# Mutations in a minibinder designed against Mortality factor 4-like protein 1

The starting design was a 70-residue, three-helix minibinder modelled on Mortality factor 4-like protein 1. All structures and binding effects described here, however plausible, were computed rather than measured.

Target sequence: MNRVDVKVKIHEELKPWLVDDWDLITRQKQLFYLPAKKNVDSILEDNANYKNSQGNIDNKEFAINEVVAGIKEYFNVMLGTQLLYKFERQQYAEILADHPDVPRSQVYGAPHLLRLFVRIGAMLAYTPLDEKSLALLLNYLHDFLKYLAKNSAIQRL

Starting binder sequence: SLADLSPEELRRRRRAAFRAFREMVRDGRLEEAALEEARRLGGSYINKQAFRRMMREEHGIELPEAPDDQ

The predicted pose of the binder on its target:
Amino acid sequence: MNRVDVKVKIHEELKPWLVDDWDLITRQKQLFYLPAKKNVDSILEDNANYKNSQGNIDNKEFAINEVVAGIKEYFNVMLGTQLLYKFERQQYAEILADHPDVPRSQVYGAPHLLRLFVRIGAMLAYTPLDEKSLALLLNYLHDFLKYLAKNSAIQRL
Amino acid sequence: SLADLSPEELRRRRRAAFRAFREMVRDGRLEEAALEEARRLGGSYINKQAFRRMMREEHGIELPEAPDDQ
Repeated sequence: MNRVDVKVKIHEELKPWLVDDWDLITRQKQLFYLPAKKNVDSILEDNANYKNSQGNIDNKEFAINEVVAGIKEYFNVMLGTQLLYKFERQQYAEILADHPDVPRSQVYGAPHLLRLFVRIGAMLAYTPLDEKSLALLLNYLHDFLKYLAKNSAIQRL
Repeated sequence: SLADLSPEELRRRRRAAFRAFREMVRDGRLEEAALEEARRLGGSYINKQAFRRMMREEHGIELPEAPDDQ
């Protein structure tokens, strides 16, 4: 099956955040403190509440909860294998040893979540979704990135 | 195009698309593949050179060169 070219565009205001994340880990050799002040579960719950409060029937229905749960599940699958630098490996191992039943989405926060979004296009490249359905999913993902960008100052503090 | 769909058809397609996304995430093969790769490599982590290339090519973001420590 041919790979579909799927692009998840990173909002311009988030690009410096990604550069800072890279620099902090790879050059400054600093780890984020964990647990995050605002973890991935909380970020996703806030987005779902925001979308549901907009009065749109789709936002008040099963659909928004489904995609938010999917992002959370995907984050938990990907974190230990795809979203960490080698420098973070020991910290991750300690979390798994000390709290094996705590989902990583309750420990990690926005910096690691954003790393997922730079990679999510690769997973969607092999989607069985038709063109219209894929467009609807991408619309949500881009809207979520806009939500993160609008709230970036709060989440970084 | 999405503009040609009735509001009801648009809602139905959105629900189906979001459920399909979640099912793709729940695919046992994807989770199994990720775990298998981690076990085979003694753990996984971001490959810095590949990540820098991907960030430039996919997102137009130029990341500074990192020390060679993997």

Binder helix 1 set F18 and F21 against a hydrophobic target surface including V67 and L137, while binder R22 formed salt bridges with target E66 and E73. Helix 2 touched target Y74 and V77, and the following loop ran along target L83 to K86. Helix 3 and the tail gathered around target W22 and V118.

Each variant was compared with the parent sequence, the best design up to that point. Mutated positions always refer to the binder.

## 1. M to F at position 24

M24, in helix 1, lay against target T127 and P128. Predicted binding moved upward, and the mutation was carried forward. F24 contacted target Y126 and T127, suggesting that a rigid ring beside the tyrosine suited this surface better than a flexible methionine.

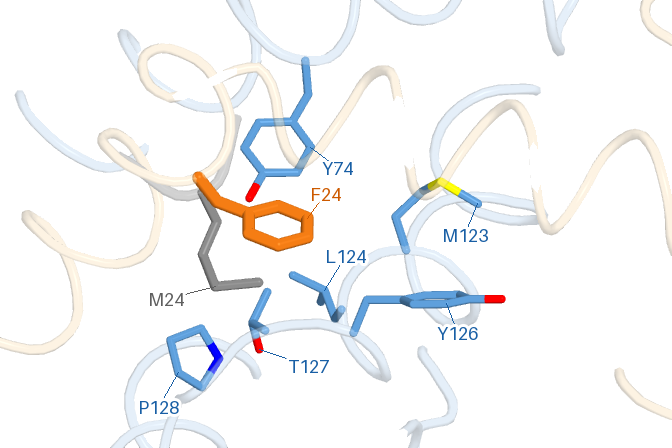
M to F at position 24 near target Y126, T127 and P128, with the old side chain gray, the new one orange and target residues blue. These views use one predicted model apiece and draw its polar contacts as dashes; the text counts only contacts that most of the models share.

## 2. L to Y at position 63

L63, in the tail, touched target V19 and W22. The model indicated unaltered binding, so the parent sequence stayed. Y63 also reached target L18, but binder M55 lost that contact, so one may simply have replaced the other.

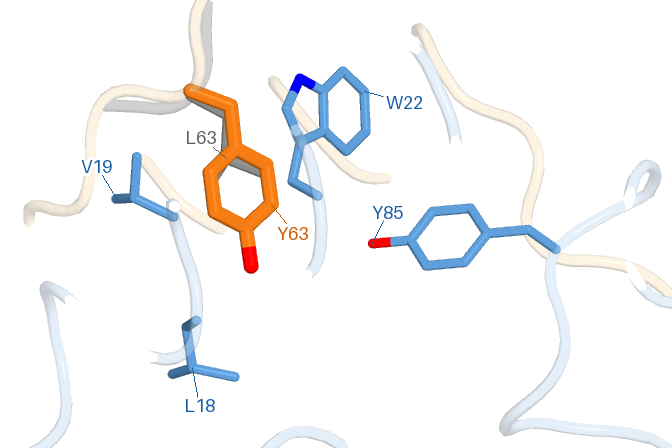
L to Y at position 63, with target L18, V19 and W22.

## 3. F to Y at position 51

F51, in helix 3, rested on target W22 and V118. The mutation was predicted to benefit binding and joined the parent sequence. Y51 kept both partners. Its hydroxyl may have suited a partly exposed site, but no new hydrogen bond appeared to explain the gain.

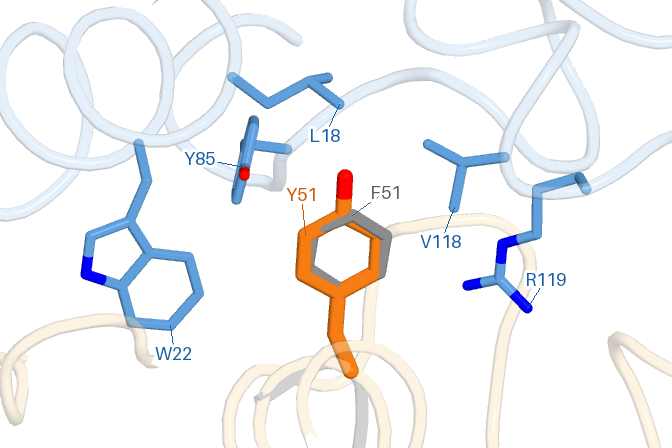
F to Y at position 51, with target W22, V118 and R119.

## 4. S to P at position 1

The N-terminal S1 only grazed target K132. Predicted binding persisted unchanged, and serine was retained. P1 was equally peripheral, as might be expected at a loose chain end.

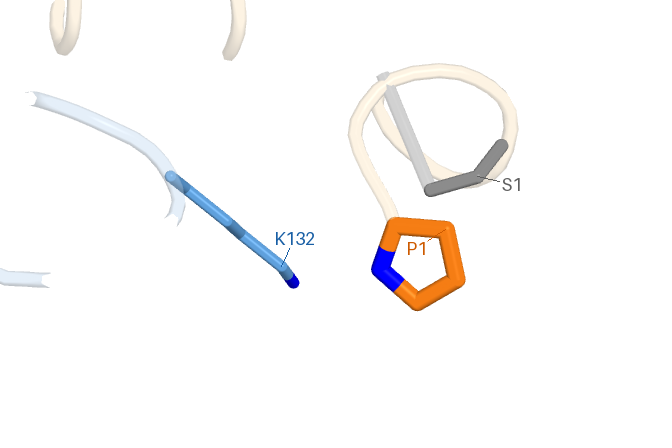
S to P at position 1, with target K132.

## 5. I to Y at position 46

I46, in the loop after helix 2, contacted target L83, L84 and Y85 and made a backbone-to-backbone hydrogen bond with L84. Computed affinity decreased, and the variant was dropped. Y46 shifted toward target K86 and R89, hydrogen bonding to R89 but losing L83, L84 and the backbone pairing. The ring was probably too bulky to keep the loop seated.

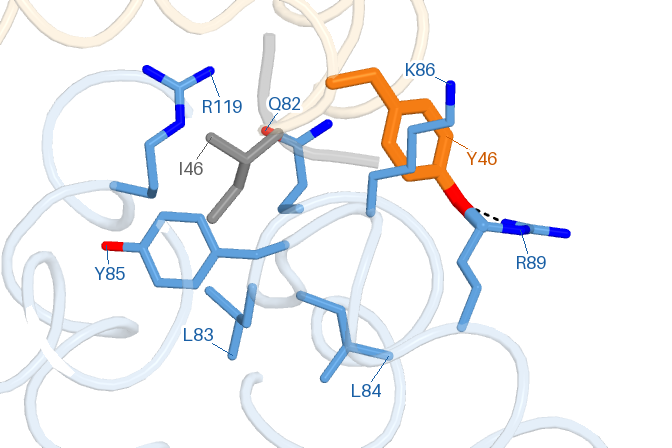
I to Y at position 46, with target L83 to K86 and R89.

## 6. R to A at position 22 and I to L at position 46

R22, in helix 1, formed salt bridges with target E66 and E73, and I46 lay along target L83 to Y85. Modelled binding was judged worse, and neither mutation was kept. L46 preserved the isoleucine's contacts and backbone bond, whereas A22 lost both salt bridges. That made position 22 the likelier cause, although the mutations were not tested separately.

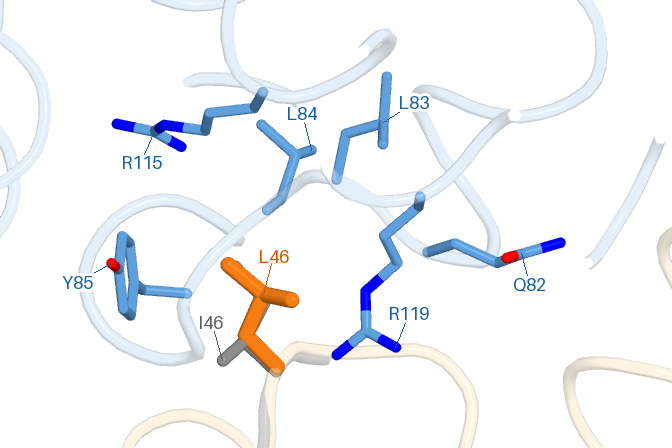
I to L at position 46, with target L83, L84 and Y85.

## 7. L to N at position 30

L30, in helix 2, sat among target Y74, V77, M78 and M123. Predicted binding fell sharply, so leucine stayed. N30 made no stable target contact. A short polar amide presumably could not replace leucine on this hydrophobic patch.

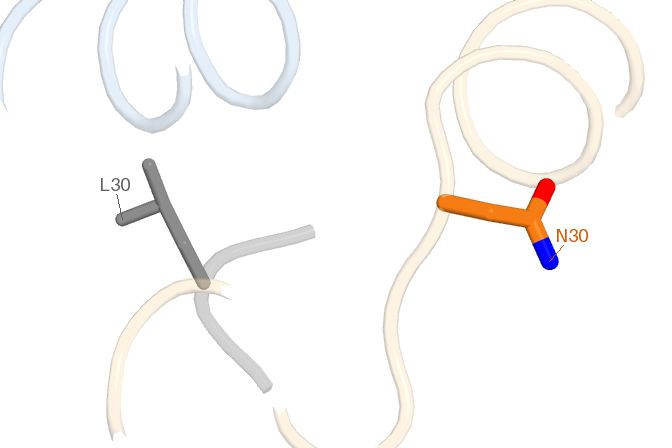
L to N at position 30, with the old binder overlaid on the new pose and no target residue near enough to draw.

## 8. R to N at position 26

R26, in the loop after helix 1, only brushed target E73. The model showed essentially unaltered binding, and the parent sequence stood. N26 was just as marginal, suggesting that the charge here contributed little.

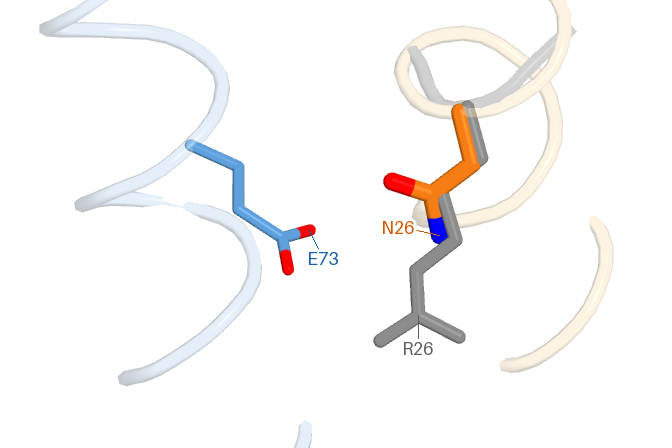
R to N at position 26, with target E73.

## 9. S to Q at position 1 and M to L at position 55

S1 skimmed target K132, while M55, in helix 3, touched target L18 and V118. The pair was predicted to be neutral and was not adopted. Q1 had no lasting contact and L55 kept only V118, so the lost contacts appeared dispensable.

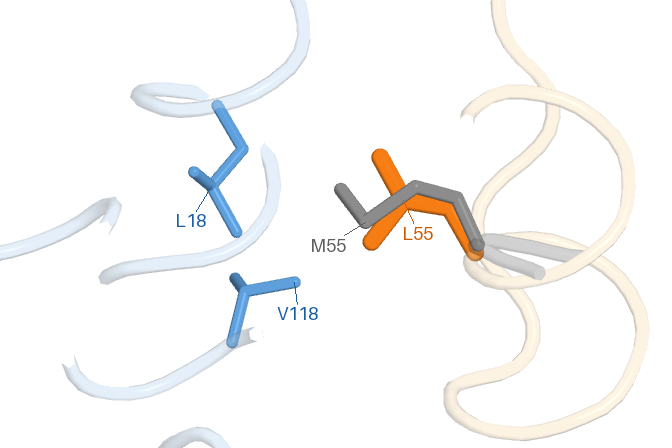
M to L at position 55, with target L18 and V118.

## 10. E to V at position 37 and Y to Q at position 45

E37, in helix 2, lightly touched target Q82, while loop residue Y45 spanned target L84, Y85, K86 and R89. Predicted binding deteriorated greatly, and the variant was discarded. V37 contacted target Q82, A122, M123 and Y126, but Q45 retained only K86 and R89. Losing the aromatic cover over L84 and Y85 was a plausible cause, though valine may have shared the blame.

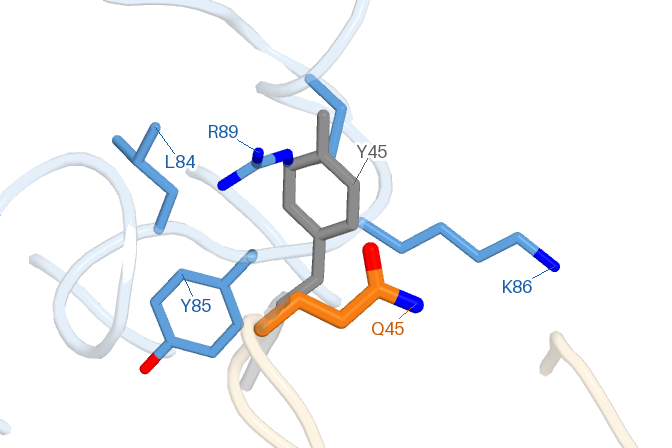
Y to Q at position 45, with target L84, Y85, K86 and R89.

## 11. M to L at position 55

M55, which contacted target L18 and V118, was this time mutated alone. Computed affinity matched that of the parent sequence, which was retained. L55 again touched only V118, supporting the view that reaching L18 mattered little.

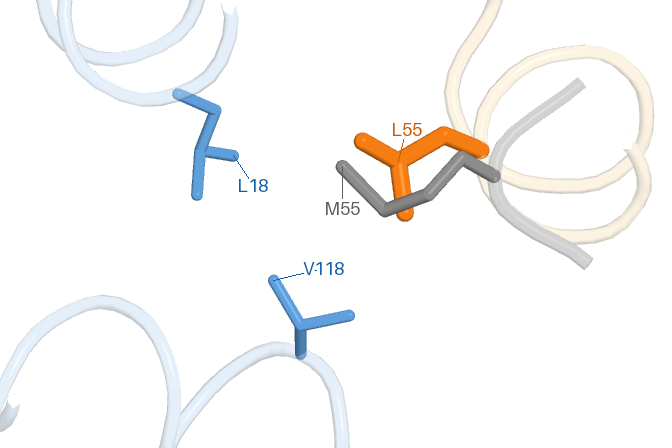
M to L at position 55 as a single mutation, with target L18 and V118.

## 12. L to D at position 10 and F to V at position 18

In helix 1, L10 touched target L136, and F18 contacted target A63, E66, V67, L137 and Y140. Modelled binding was judged equivalent, and neither mutation was kept. D10 hardly reached L136, while V18 lost L137, gained target F62 and held the rest. A smaller hydrophobic residue apparently sufficed at 18, at least in this pairing.

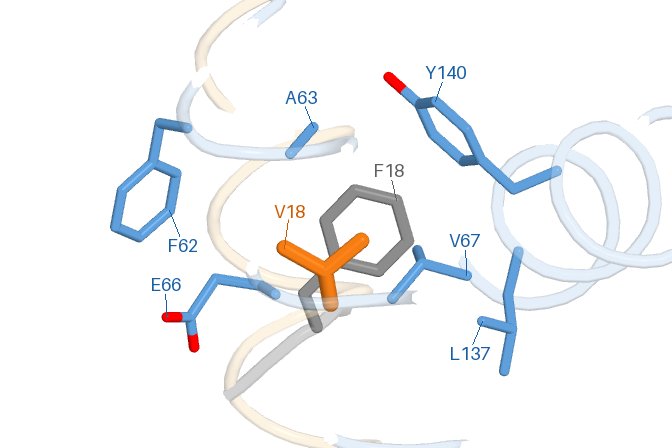
F to V at position 18, with target F62, A63, E66, V67, L137 and Y140.

## 13. R to Y at position 52

R52, in helix 3, lay against target W22. Predicted binding moved downward, so arginine stayed. Y52 still touched W22, leaving the decline unexplained by that contact. One possibility was the loss of a cation–π attraction between arginine and the indole ring.

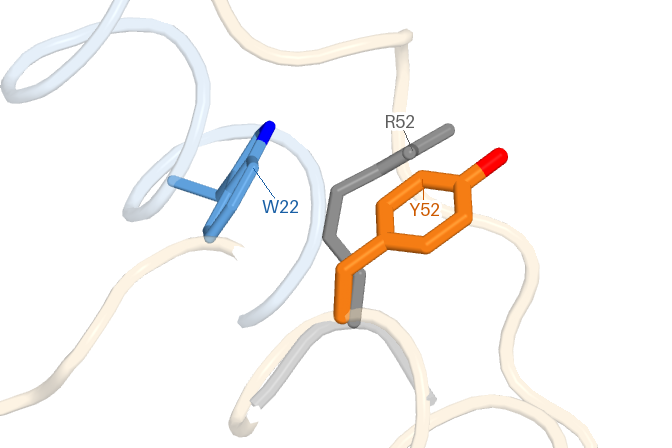
R to Y at position 52, with target W22.

## 14. L to E at position 2

L2, near the N terminus, contacted target K132, A135 and L136. The model reported no clear change in binding, and the parent sequence stood. E2 kept only a glancing contact with K132, so this hydrophobic packing was probably not essential.

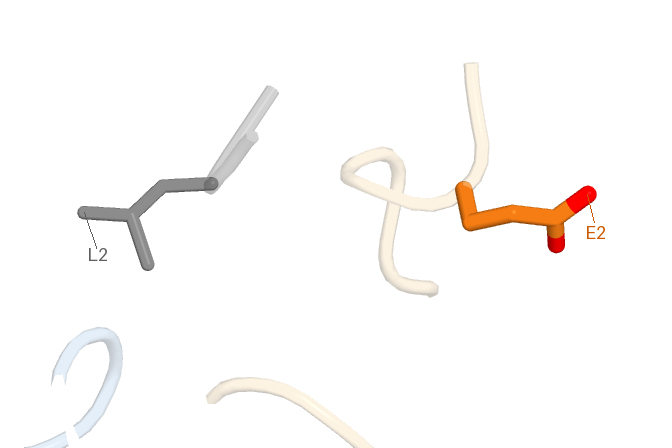
L to E at position 2, with the old binder overlaid on the new pose and no target residue near enough to draw.

## 15. A to L at position 66

A66, in the tail, made faint contact with target W22 and T26. The mutation was likely neutral for predicted binding and was set aside. L66 packed more fully against both, but the cost of ordering a flexible tail may have offset any benefit.

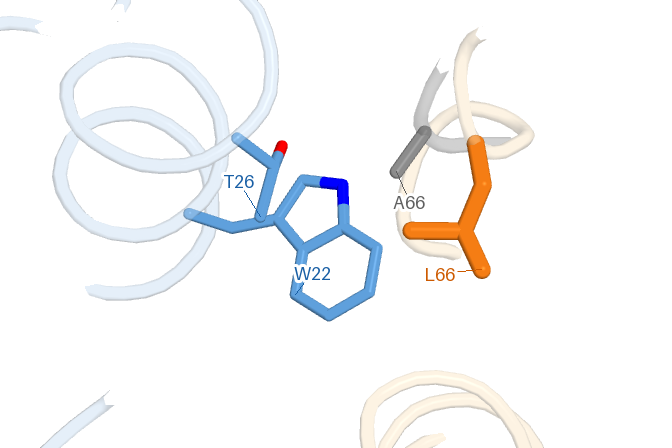
A to L at position 66, with target W22 and T26.

## 16. A to S at position 34 and H to Y at position 59

A34, in helix 2, touched target Q82 and bonded to it through the backbone. H59, in helix 3, contacted target I10 and V118 and hydrogen bonded to K15 and the V118 backbone. Predicted binding improved, and both mutations entered the parent sequence. S34 hydrogen bonded to target T81 and Q82, while Y59 kept the histidine's interactions and added target K7. Binder F21 also gained target V67, I71 and I120. Either mutation could have been responsible.

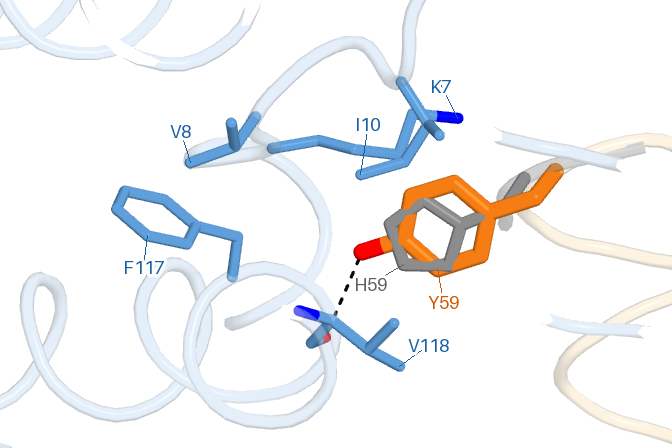
H to Y at position 59, with target K7, I10 and V118.

## 17. A to D at position 38

A38, in helix 2, lay just within reach of target T81. Computed affinity decreased, and alanine was retained. D38 only grazed target T81 and Q82, and binder F21 lost its recently gained contacts. A carboxylate with no charged partner may have unsettled the fit.

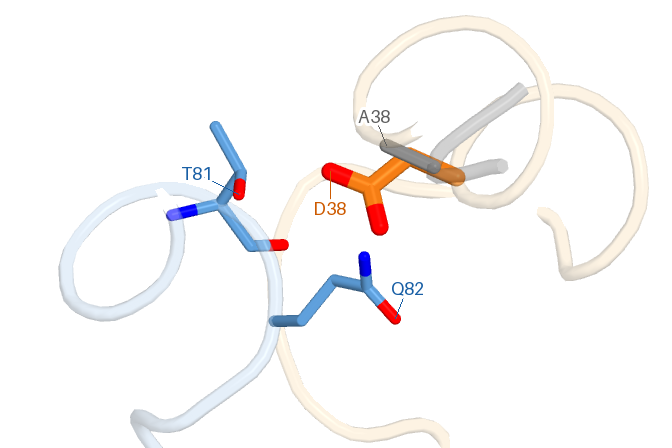
A to D at position 38, with target T81 and Q82.

## 18. E to R at position 36 and Y to W at position 59

E36, in helix 2, touched target Y126, while Y59 contacted target K7, I10 and V118 and hydrogen bonded to the V118 backbone. Modelled binding was judged worse, and the variant was rejected. R36 and W59 kept the same packing partners, but the bond to V118 disappeared. That loss may have mattered, although the charge reversal at 36 could not be excluded.

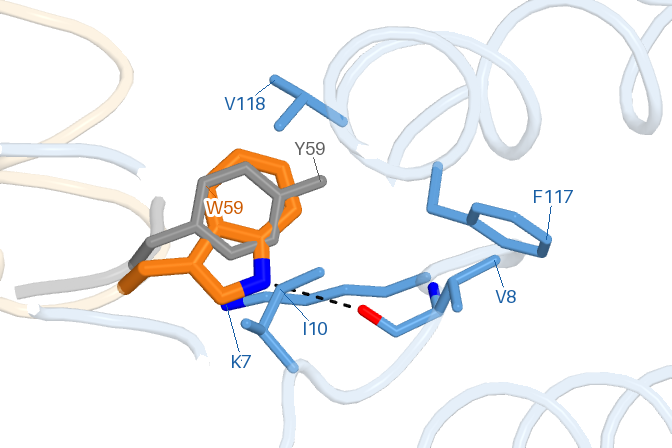
Y to W at position 59, with target K7, I10 and V118.

## The best design and the target's preferences

Variant 16 was the best overall, combining M to F at position 24, A to S at 34, F to Y at 51 and H to Y at 59. Its interface was modelled with confidence, and its predicted binding far exceeded that of the starting design.

Final binder sequence: SLADLSPEELRRRRRAAFRAFREFVRDGRLEEASLEEARRLGGSYINKQAYRRMMREEYGIELPEAPDDQ

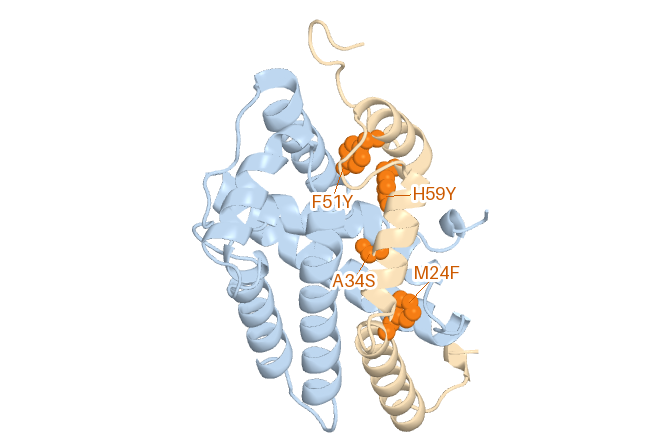
The final complex, with the target pale blue, the binder pale orange and side chains that differ from the start as orange spheres.

The predictions favored leucine at binder position 30 against target Y74 and V77, phenylalanine at 24 beside target Y126, and tyrosine at 51 and arginine at 52 against target W22. At 46, they favored an aliphatic residue that preserved backbone pairing with target L84. Binder F21 made extensive hydrophobic contacts but was never varied.

Paired mutations gave less certain support to arginine at 22 facing target E66 and E73, tyrosine at 45 over target L84 and Y85, and serine at 34 with tyrosine at 59 as hydrogen-bonding residues. Binder positions 1, 2, 10, 18, 26, 55, 63 and 66 tolerated the substitutions tried.

The predictions disfavored asparagine at 30 most strongly among single mutations, along with aspartate at 38 and tyrosine at 46 or 52. Overall, they favored filling the hydrophobic patches while preserving backbone hydrogen bonds, and did not reward added bulk in the tail.